Side-chain substitutions in a minibinder against an ABM domain-containing protein

The target is an ABM domain-containing protein, or possibly one domain of it, with this sequence: MLTVIATLSSENSDAERLLTELENLQQSSRQEVGCLRYELSVKNDAEQTTYLVSEQWASNEHFEAHKNAPHFKAFGDAVGAFITSTNIDVYKTIG

The starting design is a helical minibinder of 74 residues: SIIERLEKEVKDLRSFLFFLEVALKDAVHEVEENREEVGEEVVEEAEEAYRIAKSSISRLRRRLRRLRRRLRRQ

Predicted complex (target, then binder):
Amino acid sequence: MLTVIATLSSENSDAERLLTELENLQQSSRQEVGCLRYELSVKNDAEQTTYLVSEQWASNEHFEAHKNAPHFKAFGDAVGAFITSTNIDVYKTIG
Amino acid sequence: SIIERLEKEVKDLRSFLFFLEVALKDAVHEVEENREEVGEEVVEEAEEAYRIAKSSISRLRRRLRRLRRRLRRQ
Repeated sequence: MLTVIATLSSENSDAERLLTELENLQQSSRQEVGCLRYELSVKNDAEQTTYLVSEQWASNEHFEAHKNAPHFKAFGDAVGAFITSTNIDVYKTIG
Repeated sequence: SIIERLEKEVKDLRSFLFFLEVALKDAVHEVEENREEVGEEVVEEAEEAYRIAKSSISRLRRRLRRLRRRLRRQ
């Protein structure tokens, strides 16, 4: 069982569009087999907005399937041009 | 127009950088998952290579954003 913590940042002027695309991704991801949790959080700074995506997947194989899904590719195509930074950390879930 | 075409090319390149970063993380994660087989030194080298690559991608994103801004001011 995996816990995935992802952050995505954009300039504040792009924050609303990023949220819309993250909400679309969340809705589709929650329907995937093996998606146990997919939650969004936000932090606002003076010039940047950062969203935190807290995910839980039943296995590595389910997370790999997620990254190859059409809705993941659509997300990257929609937001990749205005994202200023990303980070993804993968953990083994222990409790 | 030529400006609009160039702006789209810059946008597409920034989108490609997003997917490249995902692929790089996948590669490093696979090395980490095989730590017992490849050894700690190989894992550490992969993690360092990823850190360097991620920094380079960040710099490219900033340069491409500046280029797009200059194209829009034409």

The site comprises a helical face of the target, including K67, F72, F75, G76 and D77, a loop from G80 to I83, and a strand from T84 to V90. Binder helix 1 lays F18, F19 and V22 against the helical face, while helix 2 reaches the strand and target E11. All structures and outcomes here are computed rather than measured, with each substitution judged from its predicted interface. Each variant is compared with the current lead, initially the starting design, and substitutions always refer to the binder.

R69->Y leaves predicted affinity about the same. The helix 2 arginine only grazes target E11, and the tyrosine finds no lasting partner, so there is little to lose or gain. The starting design remains the current lead.

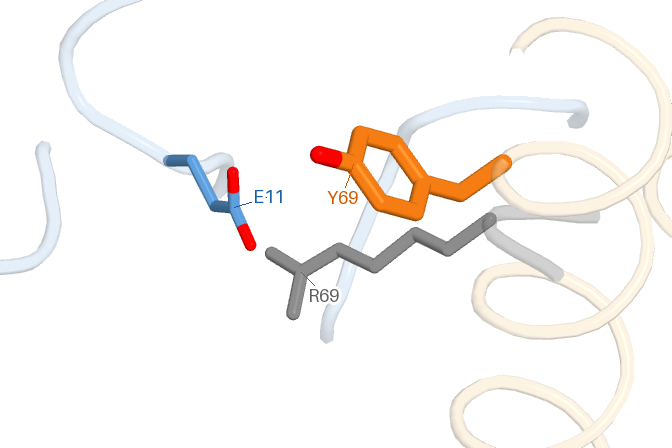
R69->Y beside target E11, with the old side chain gray, the new one orange and target residues blue. Here and below, any dashes link polar atoms that lie close in one sampled model; the text follows the consensus of the predictions, so the two can differ.

With E33->H, the modelled interface is essentially unchanged. Glutamate and histidine both sit at the limit of contact with target N60, which suggests that the negative charge matters little here. E33 stays.

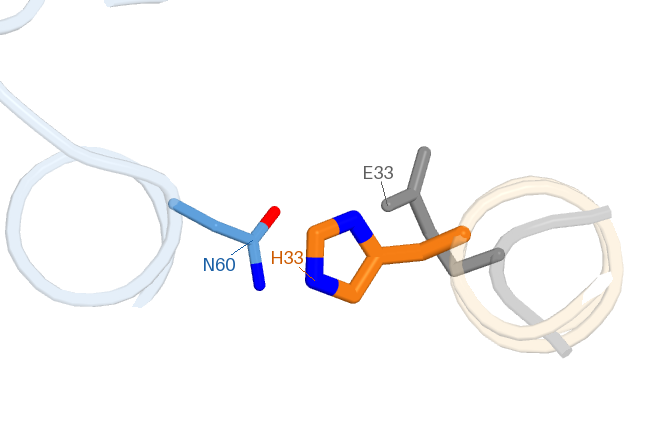
E33->H with target N60.

R65->S makes a comparable predicted binder and is not kept. The arginine lies against target E11 and forms a salt bridge with it, whereas serine makes no consistent contact. That ion pair appears dispensable, as salt bridges exposed to water often are.

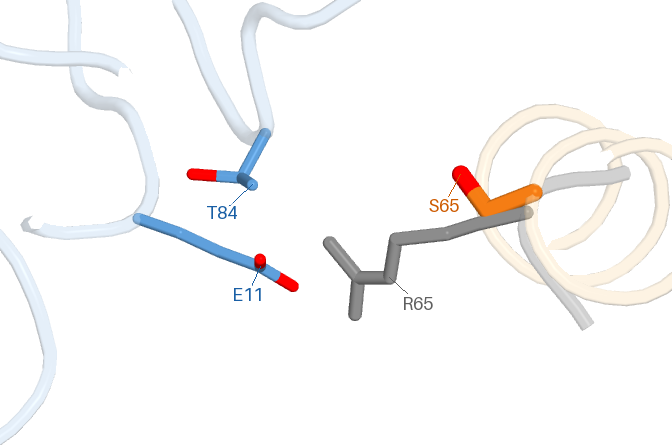
R65->S with target E11 and T84.

R61->K is predicted to weaken binding. From helix 2, the arginine brushes target I83 through T86. Lysine keeps the charge, but its placement is too uncertain for contacts to explain the loss. Positive charge alone seems insufficient, and R61 stays.

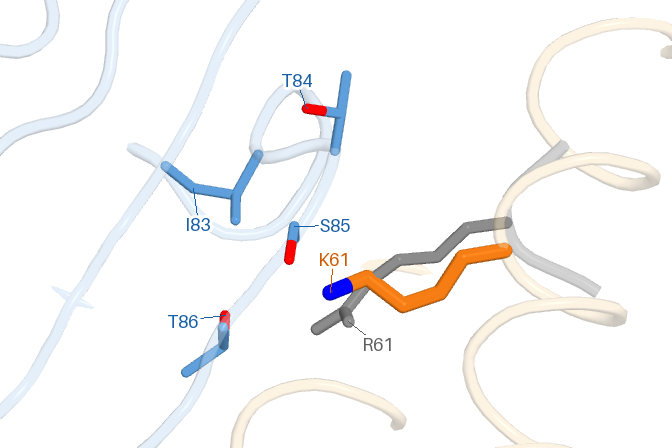
R61->K alongside target I83 through T86.

D26->S is expected to enhance affinity. The helix 1 aspartate forms a salt bridge with target K67 but also lies near the negative charge of target E64. Serine hydrogen-bonds to K67, so it probably keeps a useful partner while shedding the repulsion. This variant becomes the current lead.

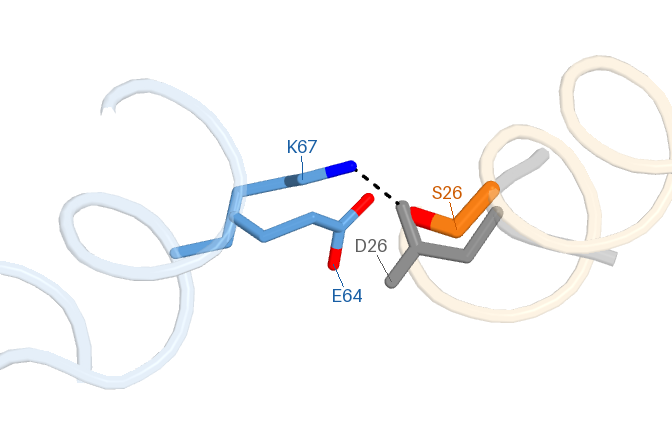
D26->S with target E64 and K67.

V22->K gives a far poorer predicted binder and is set aside. In the current lead, valine rests against target K67 and F72. The lysine cannot be placed reliably, but a long, positive side chain is plausibly a poor match for an aromatic ring flanked by another lysine.

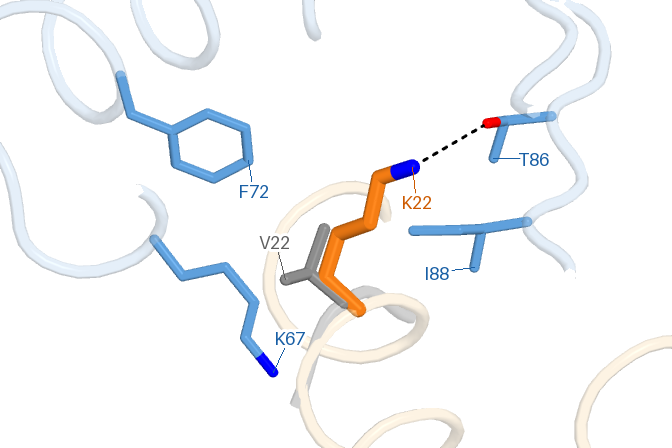
V22->K with target K67, F72, T86 and I88.

After F19->L, the modelled interface deteriorates sharply. Phenylalanine covers target K73, G76 and D77, while leucine only skims the last two. Glycine leaves a flat patch on a helix, which a broad ring probably covers better. New packing of binder F18 on target L8 and binder E33 on target N60 does not compensate, and F19 stays.

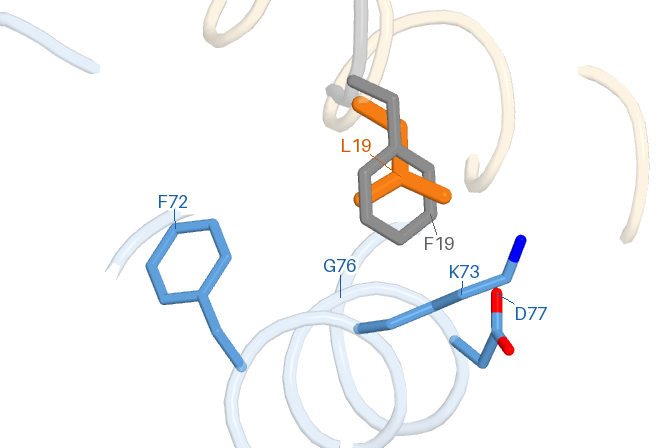
F19->L with target F72, K73, G76 and D77.

R65->L has no clear effect on predicted binding. The salt bridge to target E11 gives way to a glancing contact, and binder E33 settles against target N60. As with serine, losing the bridge seems to cost little. The current lead is unchanged.

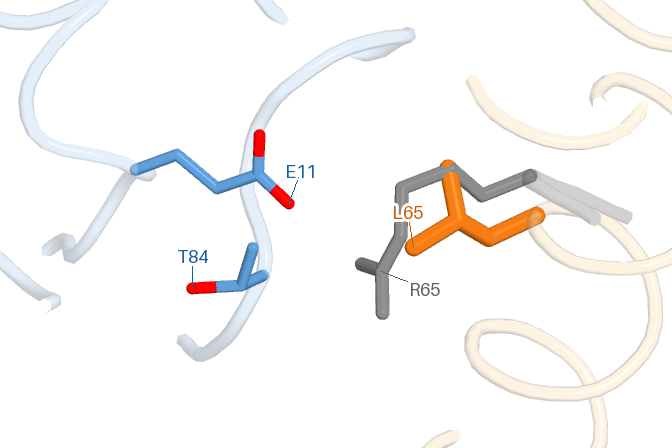
R65->L with target E11 and T84.

For R14->W, predicted affinity is lower. The helix 1 arginine lies against target A81 and hydrogen-bonds to its backbone. Tryptophan covers target G80 and A81 without that bond. Binder F18 also loses contact with target T86, and binder R69 loses a salt bridge it makes to target E11 in the current lead. The bulky ring may shift the binder, and it is not kept.

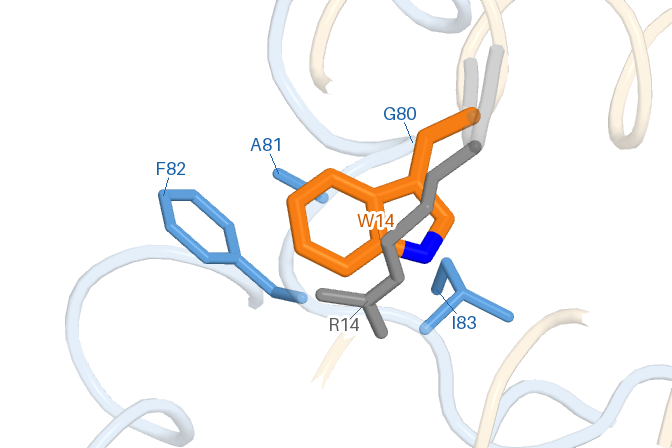
R14->W beside target G80 through I83.

R61->I is expected to reduce affinity. In the current lead the arginine leans on target I83, whereas isoleucine scarcely reaches I83 and T84. A shorter, branched side chain may be unable to span the gap, so R61 remains.

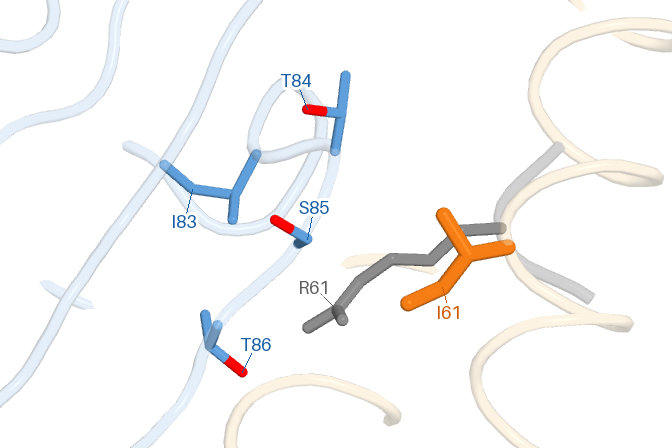
R61->I alongside target I83 through T86.

F18->Y yields a poorer predicted binder. Phenylalanine nestles among target F72, F75, G76, G80, I83 and T86, and tyrosine retains only F75, G76 and G80. Binder E21 also trades its hydrogen bond to target T86 for simple packing. The added hydroxyl probably fits badly in this largely nonpolar pocket, and the variant is dropped.

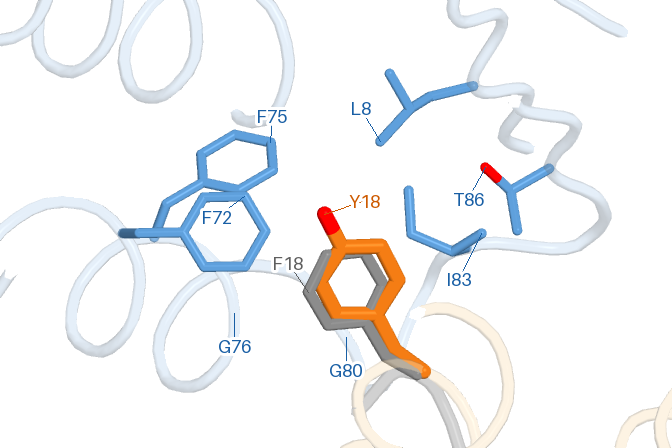
F18->Y among target residues including F72, F75, I83 and T86.

F18->W is predicted to weaken binding as well. Tryptophan reaches target L8 and keeps F75, G76, G80 and T86, but gives up F72 and I83. Both larger rings lose those same hydrophobic partners, which suggests a pocket sized for phenylalanine. F18 stays.

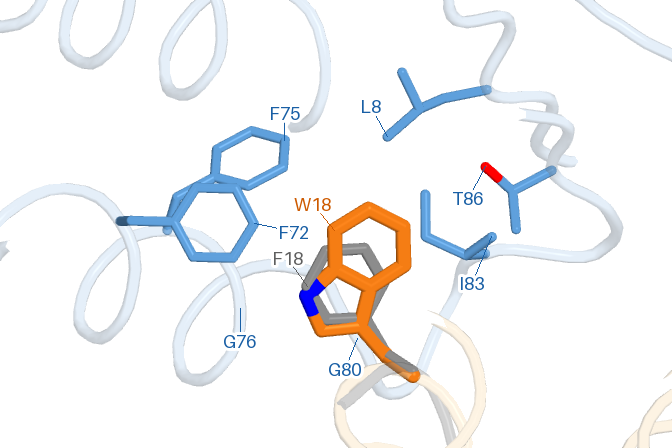
F18->W among target residues including L8, F72, F75 and I83.

With R14->L, the modelled interface improves greatly. Leucine keeps the contact with target A81 but loses the backbone hydrogen bond. Binder R68 now also meets A81, while binder R69 loses its salt bridge to target E11. Given the tryptophan result, a compact nonpolar group may suit this loop, though the contacts do not explain the size of the gain. The variant, carrying L14 and S26, becomes the current lead.

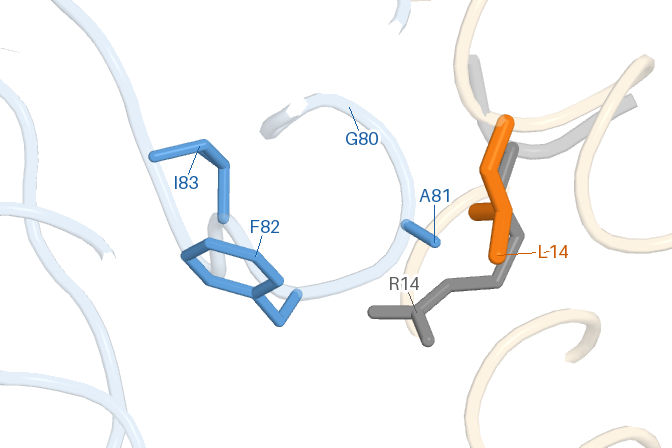
R14->L beside target G80 through I83.

S15->R is predicted to strengthen binding. The helix 1 serine hardly reaches target G76, D77 and G80. Arginine lies along D77 and G80 and hydrogen-bonds to the D77 backbone, so its length probably helps, and its charge may suit the acidic neighbour. Elsewhere, binder F18 gains contact with target G80, binder R68 exchanges packing for a backbone hydrogen bond at target A81, and binder K11 loses its bond to the D77 backbone. R15 joins the current lead.

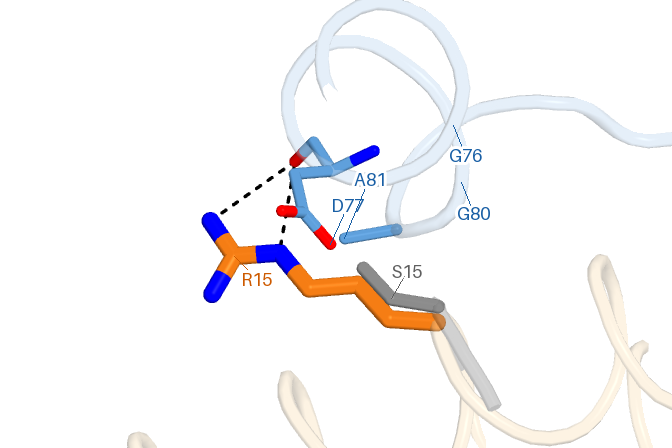
S15->R with target G76, D77, G80 and A81.

Following R61->L, predicted affinity is much lower. The arginine now rests on target T84, and leucine holds no stable contact. Binder R65 also swaps its salt bridge with target E11 for a hydrogen bond to the backbone of target I83. Since lysine and isoleucine also fall short, arginine's reach and flat guanidinium group may both matter. R61 is retained.

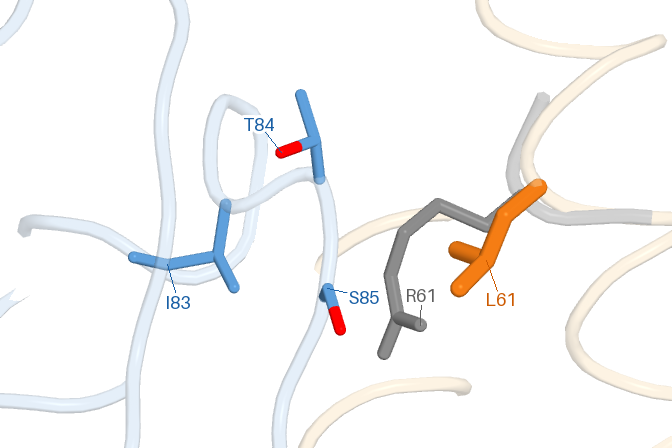
R61->L with target I83, T84 and S85.

F19->L, now made alongside L14 and R15, again gives a far poorer predicted binder. Packing against target K73 and G76 dwindles to faint contact with G76 and D77, and binder F18 gains target L8 but loses F72. The nearby substitutions apparently cannot make up for the ring, which stays.

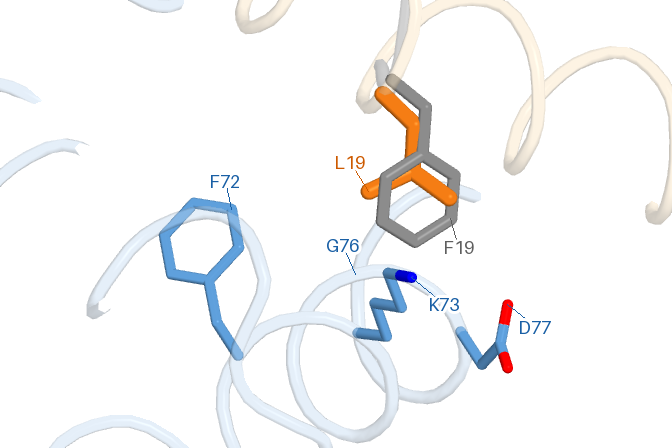
F19->L beside target F72, K73, G76 and D77.

K25->F leaves predicted affinity roughly level. The helix 1 lysine lies against target I88 and hydrogen-bonds to its backbone, while phenylalanine contacts target F63, I88 and V90. Broader hydrophobic packing may offset the lost bond. The current lead keeps K25.

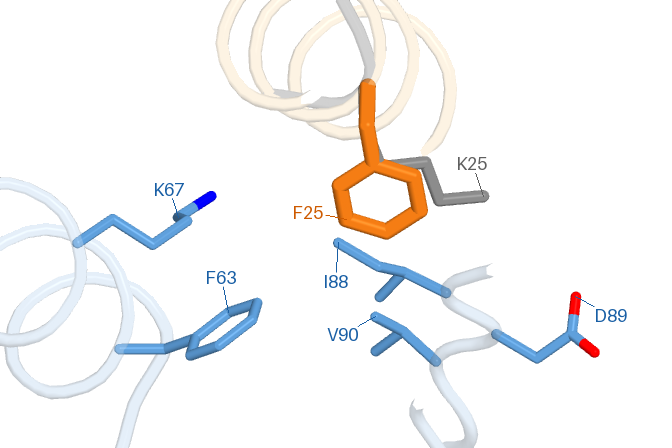
K25->F among target residues including F63, I88 and V90.

With S26->N, the modelled interface deteriorates. Asparagine keeps the hydrogen bond to target K67 and also presses against that lysine, while binder V22 loses its own contact with it. The larger side chain may crowd this corner, and S26 stays.

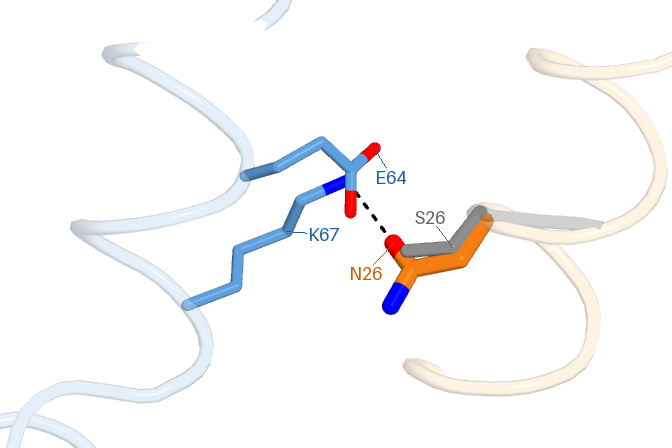
S26->N with target E64 and K67.

The best design overall carries R14->L + S15->R + D26->S. It is a far better predicted binder than the starting design, and its interface is modelled with confidence. Its sequence is: SIIERLEKEVKDLLRFLFFLEVALKSAVHEVEENREEVGEEVVEEAEEAYRIAKSSISRLRRRLRRLRRRLRRQ

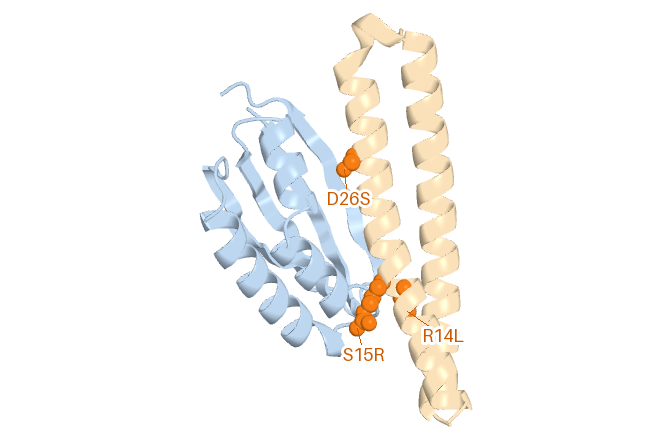
The final complex, with the target pale blue, the binder pale orange and the side chains of R14->L + S15->R + D26->S as orange spheres.

Against this target, the predictions favor a nonpolar centre on binder helix 1: phenylalanine at 18 in the pocket by target F72, F75 and I83, phenylalanine at 19 over target G76, and valine at 22 beside target K67 and F72. Around it they favor a medium-sized aliphatic residue at 14 against target A81, a long arginine at 15 reaching target D77, and a small, neutral hydrogen-bonding residue at 26 near target K67. On helix 2, arginine at 61 outranks every replacement tried, despite its modest contacts.

Binder E21, K25 and K54 hydrogen-bond to the target strand, although 21 and 54 are untested and 25 accepts phenylalanine. Positions 33, 65 and 69 tolerate the substitutions tried without predicted benefit. The predictions argue against a larger ring at 14 or 18, leucine at 19, lysine at 22, aspartate or asparagine at 26, and a shorter side chain at 61.